# Designing a minibinder for a rubrerythrin domain protein

The target is a rubrerythrin diiron-binding domain-containing protein from Eubacteriales.

Target sequence: MELTNKERILLEDQLKSEYICINKYKAYSAQSVDPEIKYLFDLVAKQEEQHANTIKLLLQQGGFSPPKQQ

Starting binder sequence: MLSERDKRILASIVKIMLGEEKSAKVRPAFEELIDNPNRTLEGVLAGFMEIARANGVSPEEASAIEKVFRAFIERRLAAQ

Modelled complex:
């Protein structure tokens, strides 16, 4: 797959946004006492991690190094 | 159909993700929304998005909550 510079910037921005969301869901899980609610936050964090991995793969296939999670 | 436990879980998610002040502003309309027996899944989600916008919840905060609501509802449907 071929990426333009504009497409690369959009994917990098999306990946950074995914990392922010993942960290927030993990923090919400850590604050939660109810195990059902903790499970929901962990599940959504995992779903976002899968989305982030797809974006990383697209960037790598386009010849770019993905931004690292902070 | 949302049980009373389901409604409590959804309300808890809102409180955790918005904090005390914003959740208190949203709560009356949100409780009315989820107490409606004729609601559909998309109706609850769309209604929440409107309530959030009307009460100063950012699109980013609202979208994040919607993802958790959708995961909860889909899990309940899969368990039936």
């Amino acid at each position: 797959m071929e990426l333009t510079n504009k497409e690369r910037i959009l994917l990098e921005d999306q990946l950074k946004s995914e990392y922010i969301c993942i960290n927030k869901y993990k923090a919400y899980s850590a604050q939660s006492v109810d195990p059902e609610i903790k499970y929901l936050f962990d599940l959504v964090a995992k779903q976002e991690e899968q989305h982030a991995n797809t974006i990383k793969l697209l960037l790598q296939q386009g010849g770019f190094s993905p931004p690292k999670q902070q | 159909m949302l049980s009373e436990r389901d409604k409590r879980i959804l309300a808890s998610i809102v409180k955790i993700m918005l904090g005390e002040e914003k959740s208190a502003k949203v709560r009356p309309a949100f409780e009315e929304l989820i107490d409606n027996p004729n609601r559909t899944l998309e109706g609850v989600l769309a209604g929440f998005m409107e309530i959030a916008r009307a009460n100063g919840v950012s699109p980013e905060e609202a979208s994040a909550i919607e993802k958790v609501f959708r995961a909860f509802i889909e899990r309940r449907l899969a368990a039936q």

Every structure here, and every verdict on whether binding rises, falls or holds, is computed rather than measured.

## Helix 4 beside the target's E36

If we introduce R75K+R76M into the starting binder, our first reference, does binding go down? No, it is predicted to hold steady. In helix 4, K75 still leans on the target's Y39 but trades arginine's hydrogen bond to it for a salt bridge with the target's E36. R76 only grazed E36, and M76 makes no lasting contact. The reference stays.

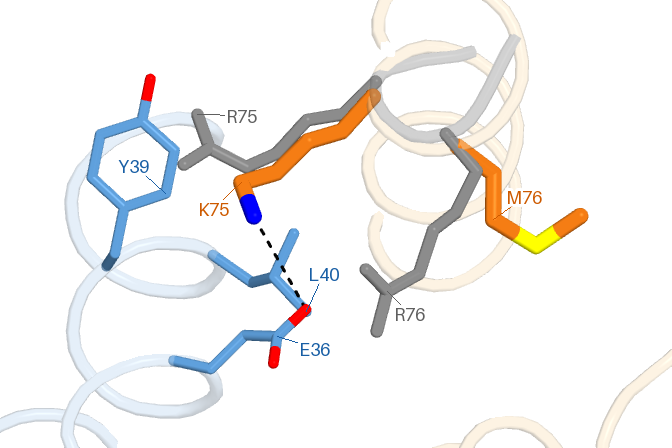
R75K+R76M beside the target's E36, Y39 and L40, with old side chains gray, new ones orange and target residues blue. Each close-up shows one of several predicted models, with close polar atoms joined by dashes; the discussion ignores those that don't recur across predictions.

## Helix 1 along the target's D34 to F41

Imagine a design that differs only by I9A+V14F+A52V. How would its affinity compare? It is predicted to be lower. I9 in helix 1 rested against the target's E36, whereas the small alanine just brushes the target's I37. Positions 14 and 52 make no steady target contact, though they could affect the binder's fold. Binder I13 and I16 gain contacts, but A64 loses its backbone hydrogen bond to the target's Y25.

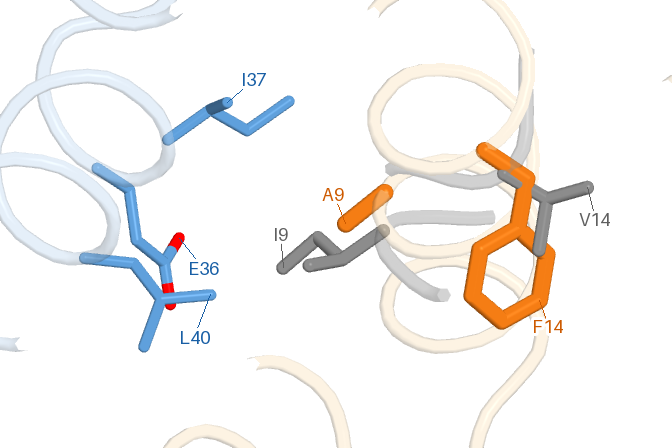
I9A+V14F with the target's E36, I37 and L40.

What does S12N+I16F do to the interaction? It loosens it greatly in the model. Position 12 skims the target's I37 either way. F16 keeps isoleucine's contacts with the target's Y28 and F41 and adds Q31, so the contacts do not explain the drop. A rigid ring may simply fit poorly here.

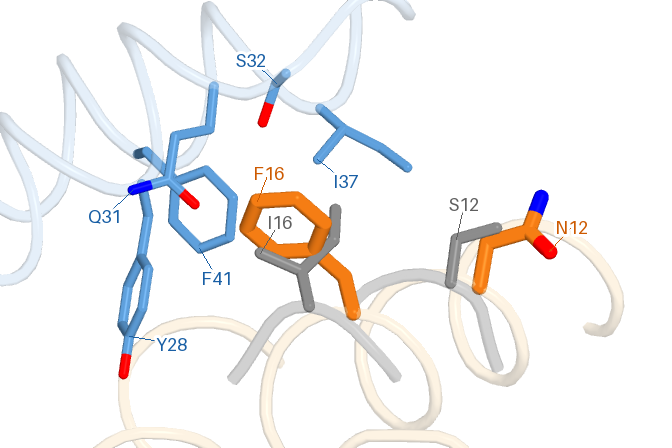
S12N+I16F near the target's Y28, Q31, S32, I37 and F41.

Does binding fall with R5Y+S12L+R76W? Yes, predicted binding drops sharply. Binder R5 formed a salt bridge with the target's E36, which uncharged tyrosine cannot replace, and W76 makes no steady contact. L12 settles against the target's I37, but removing positive charge near an acidic patch probably costs more.

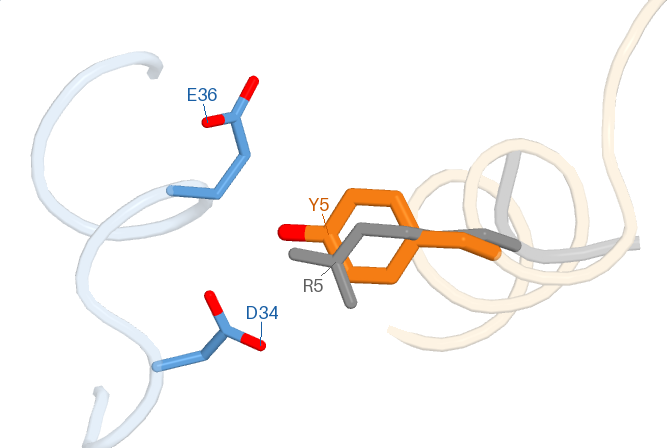
R5Y beside the target's D34 and E36.

## The hydrophobic core and its edges

Suppose the binder carries M17V+F72L+R75K. How does its affinity compare? It is predicted to be higher, and this design becomes the reference. V17 keeps methionine's contacts with the target's Y28 and F41, L72 keeps phenylalanine's with L40, and K75 bridges to E36. Binder R5 now pairs with the target's D34 too, and R76 with E36. Smaller hydrophobic side chains may let the helices seat better, though no mutation can be credited alone.

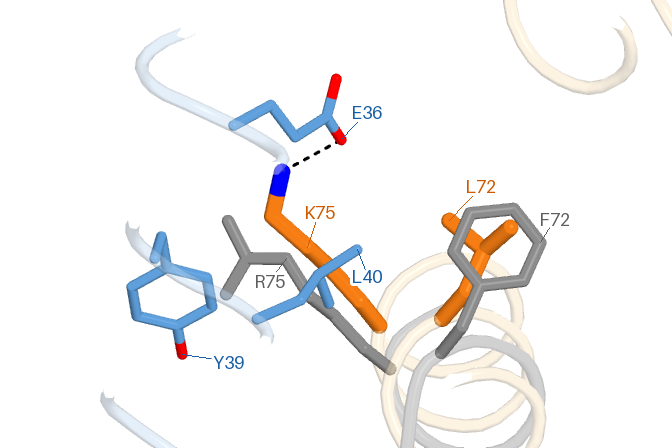
F72L+R75K with the target's E36, Y39 and L40.

What happens to the interaction with R5N+V68T? It is predicted to loosen. N5 gives up the salt bridges to the target's D34 and E36, although binder R8 picks up D34. T68 touches the target's L40 and F41, bringing a hydroxyl into greasy surroundings. Either change could be responsible.

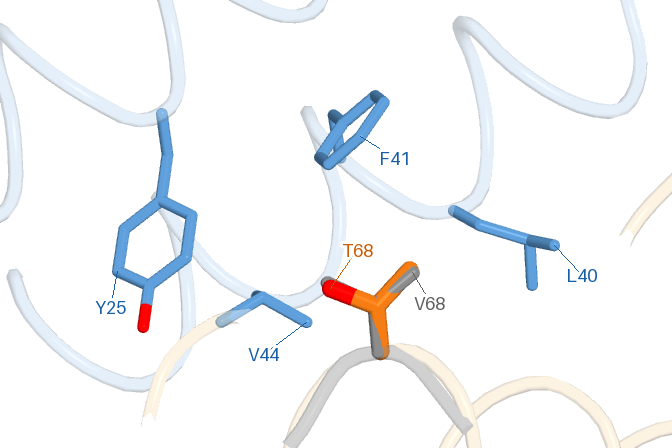
V68T among the target's Y25, L40, F41 and V44.

If we add A71F+R76Y, does binding go down? Yes, steeply, by prediction. A71 in helix 4 lay lightly against the target's L40, L43 and V44, while phenylalanine presses on L43, V44 and Q47. However, Y76 forfeits the salt bridge to the target's E36, and binder K75 loses its snug fit against E36 and Y39. The ring may be propping the helix away.

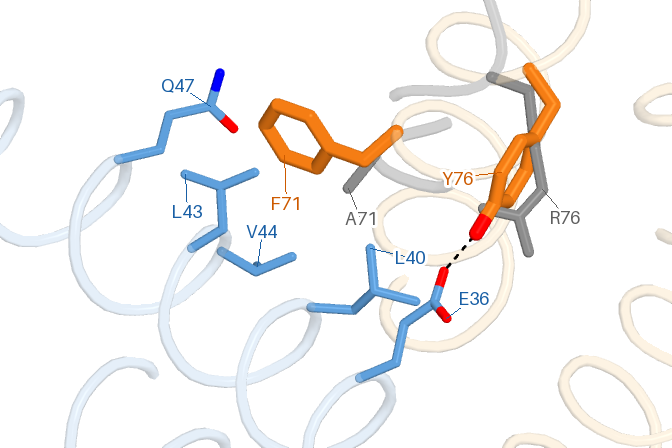
A71F+R76Y with the target's E36, L40, L43, V44 and Q47.

Picture the reference with S12L+I16F+R76Q. Where does its affinity land? Far lower in the prediction, with no reliable bound arrangement from which to read new contacts. The design enlarges binder positions 12 and 16 and removes the charge that paired R76 with the target's E36. I16F has now fared badly in both attempts, each time alongside a change at 12.

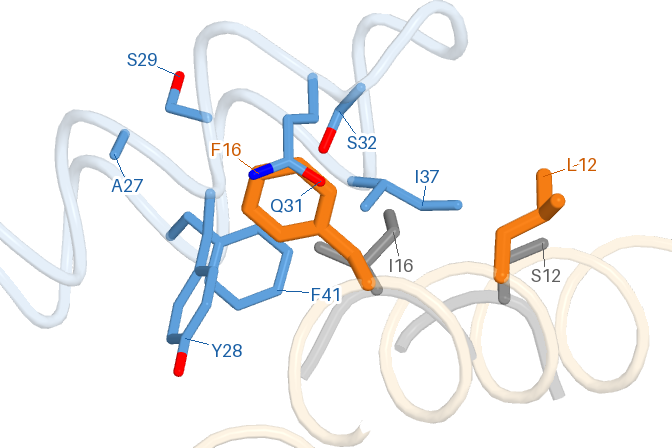
S12L+I16F laid onto the reference's pose, near the target's Y28, Q31, S32, I37 and F41.

How does A71M+L72Q affect the interaction? The model has it loosening. M71 reaches the target's L43 and V44, and Q72 still meets L40, but a polar amide is a poorer partner for leucine. Binder R5 also loses its bridge to the target's D34. The reference stands.

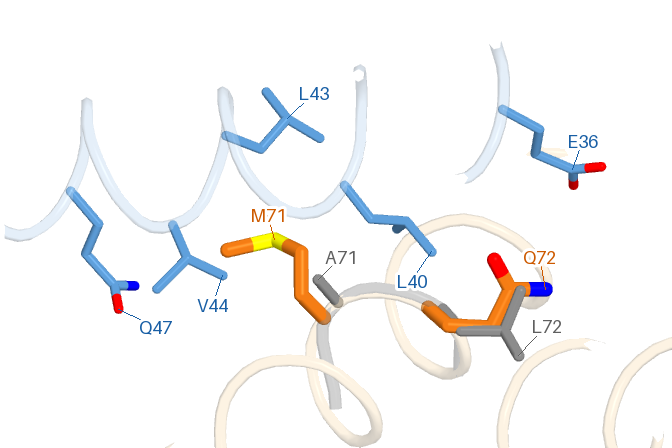
A71M+L72Q with the target's E36, L40, L43, V44 and Q47.

## Helix 4 from the target's C21 to Y39

Does A11E+A64M weaken binding? No, predicted binding goes up, and both mutations join the reference. A64 touched only the target's Y25, whereas the long, flexible methionine lies across C21, K24 and Y25 and makes a backbone hydrogen bond to Y25. Binder V68 regains contact with Y25 too. Position 11 stays clear of the target, so M64 is the likelier cause, though it is not tested alone.

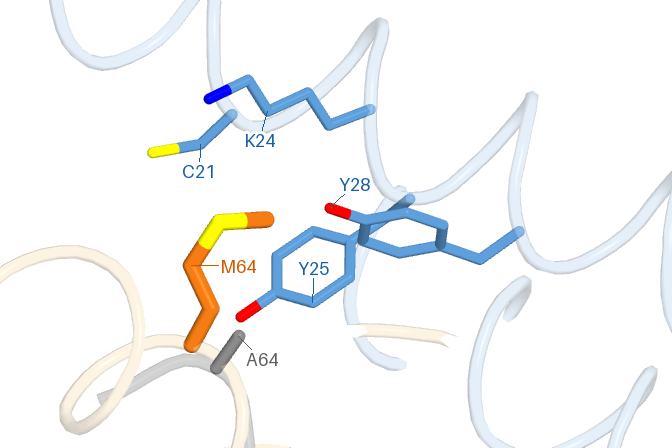
A64M with the target's C21, K24, Y25 and Y28.

Imagine changing only I65V+K75R. How would affinity compare? It is predicted to be roughly unchanged, so the reference stays. Binder position 65 makes no steady target contact, and R75 reproduces lysine's contacts with the target's E36 and Y39, including the salt bridge. Either long, positive side chain seems to serve.

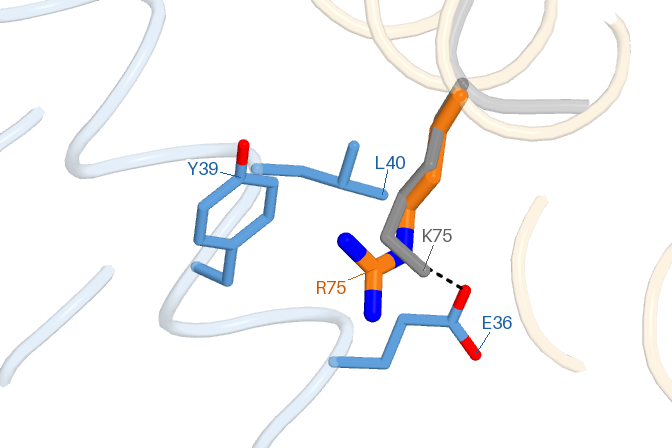
K75R beside the target's E36, Y39 and L40.

What does M64E+R76K do to the interaction? It loosens it severely, according to the model. E64 gains a salt bridge to the target's K24 and a hydrogen bond to Y28, but gives up methionine's nonpolar contact with C21 and K24. K76, though still positive, no longer holds the target's E36. New polar bonds may not repay the cost of stripping water from a charged group.

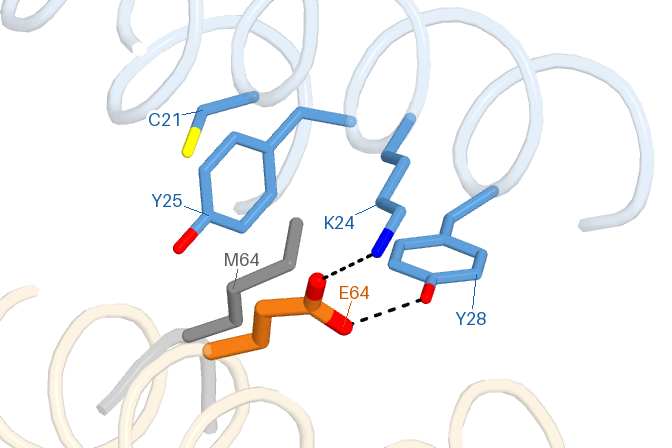
M64E with the target's C21, K24, Y25 and Y28.

With K67W+A71N, does binding go down? Yes, the predicted loss is large, and no convincing complex emerges. Binder K67 lay along the target's E48 and formed a salt bridge with it, which tryptophan cannot do. Asparagine would also put a polar group beside the target's L40, L43 and V44.

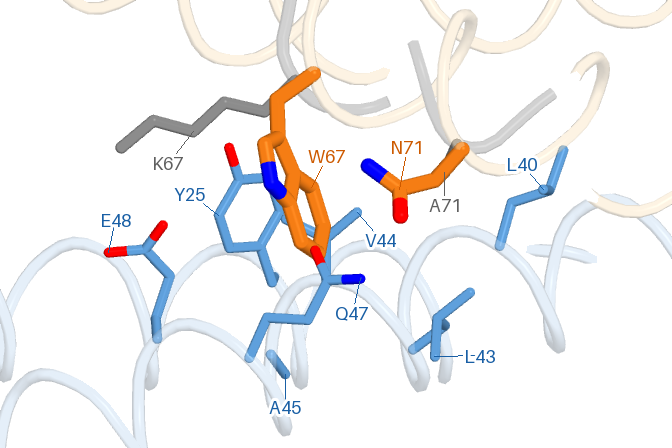
K67W+A71N laid onto the reference's pose, near the target's L40, L43, V44, Q47 and E48.

## Both helices across the target's face

Consider I9T+I13L+K75T. How would this design's affinity compare? It comes out lower in the prediction. L13 keeps the contact with the target's F41 and adds I37, but T9 only skims E36 and I37, where isoleucine sat firmly. Short, neutral T75 loses the bridge to E36 and hardly reaches Y39. The threonines are the more plausible culprits.

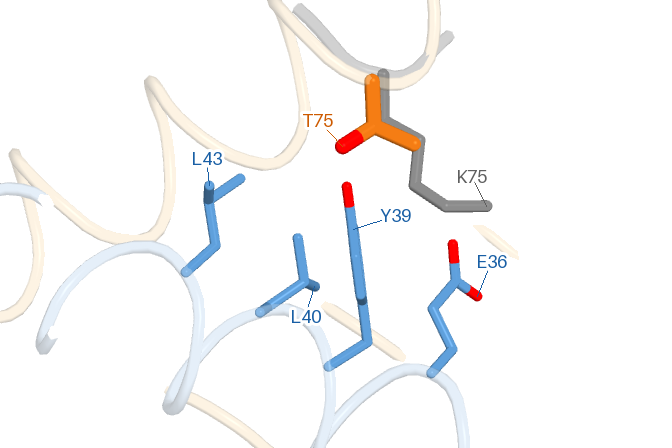
K75T with the target's E36, Y39, L40 and L43.

What becomes of the interaction with M64E+A71L? It is predicted to loosen. E64 again bonds to the target's K24 and Y28 while leaving C21. L71 meets the target's L43 and V44, yet binder V68 slips off the target's Y25, and K75 off Y39. As with earlier enlargements at 71, added contact comes with losses elsewhere.

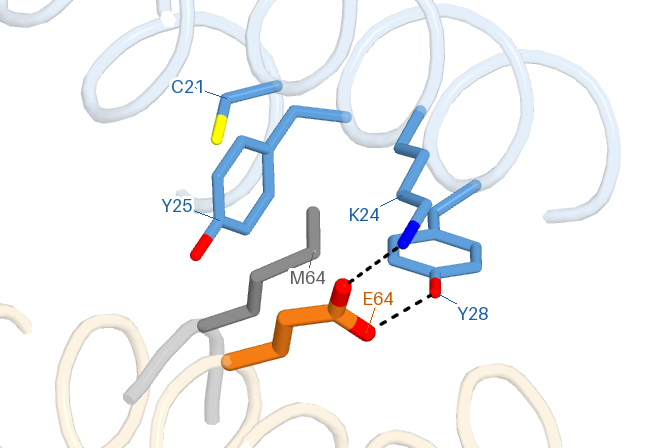
M64E beside the target's C21, K24, Y25 and Y28.

If we try V17Y+V68W, does binding drop? Yes, heavily in the model, which finds no dependable placement for the binder. Both valines sat against the target's aromatic rings, V17 on Y28 and F41, and V68 on Y25 and F41. There is probably no room for large rings in their place.

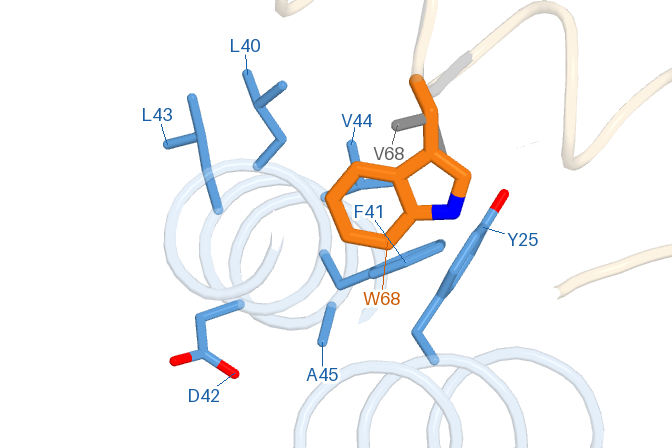
V68W laid onto the reference's pose, near the target's Y25, L40, F41 and V44.

Imagine the reference with K67W+V68F+R76E. How does its affinity compare? It is predicted to be far lower, and the binding pose is uncertain. The design removes the charge facing the target's E48, adds bulk beside its Y25 and F41, and sets a negative charge near its E36. Any of these could hurt.

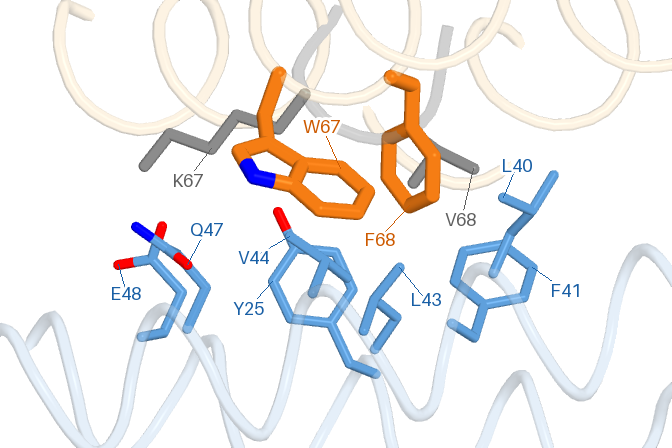
K67W+V68F with the target's Y25, L40, F41, V44 and E48.

## What the target asks of a binder

The best design carries A11E+M17V+A64M+F72L+R75K. It is predicted to bind far better than the start, with a confidently modelled interface.

Final binder sequence: MLSERDKRILESIVKIVLGEEKSAKVRPAFEELIDNPNRTLEGVLAGFMEIARANGVSPEEASMIEKVFRALIEKRLAAQ

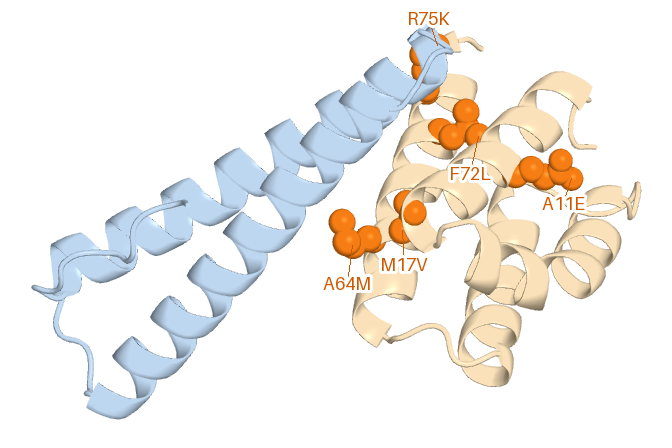
The final complex, with the target pale blue, the binder pale orange and side chains that differ from the start as orange spheres.

The predictions favor a core of modest aliphatic side chains on binder helices 1 and 4. I13, I16, V17 and V68 surround the target's F41, with some also reaching Y25 or Y28. I9 covers the target's E36 and I37, L72 meets L40, and M64 spreads over C21, K24 and Y25.

Around that core, they favor positive charges facing the target's acids: R5 for D34 and E36, K67 for E48, and R76 with either lysine or arginine at 75 for E36.

Because mutations came in groups, the cautions are inferences. The predictions argue against aromatic rings at binder positions 16, 17 and 68, replacing the small S12 or A71, putting polar groups at 9, 64, 68 or 72, and giving up the salt bridges at the rim.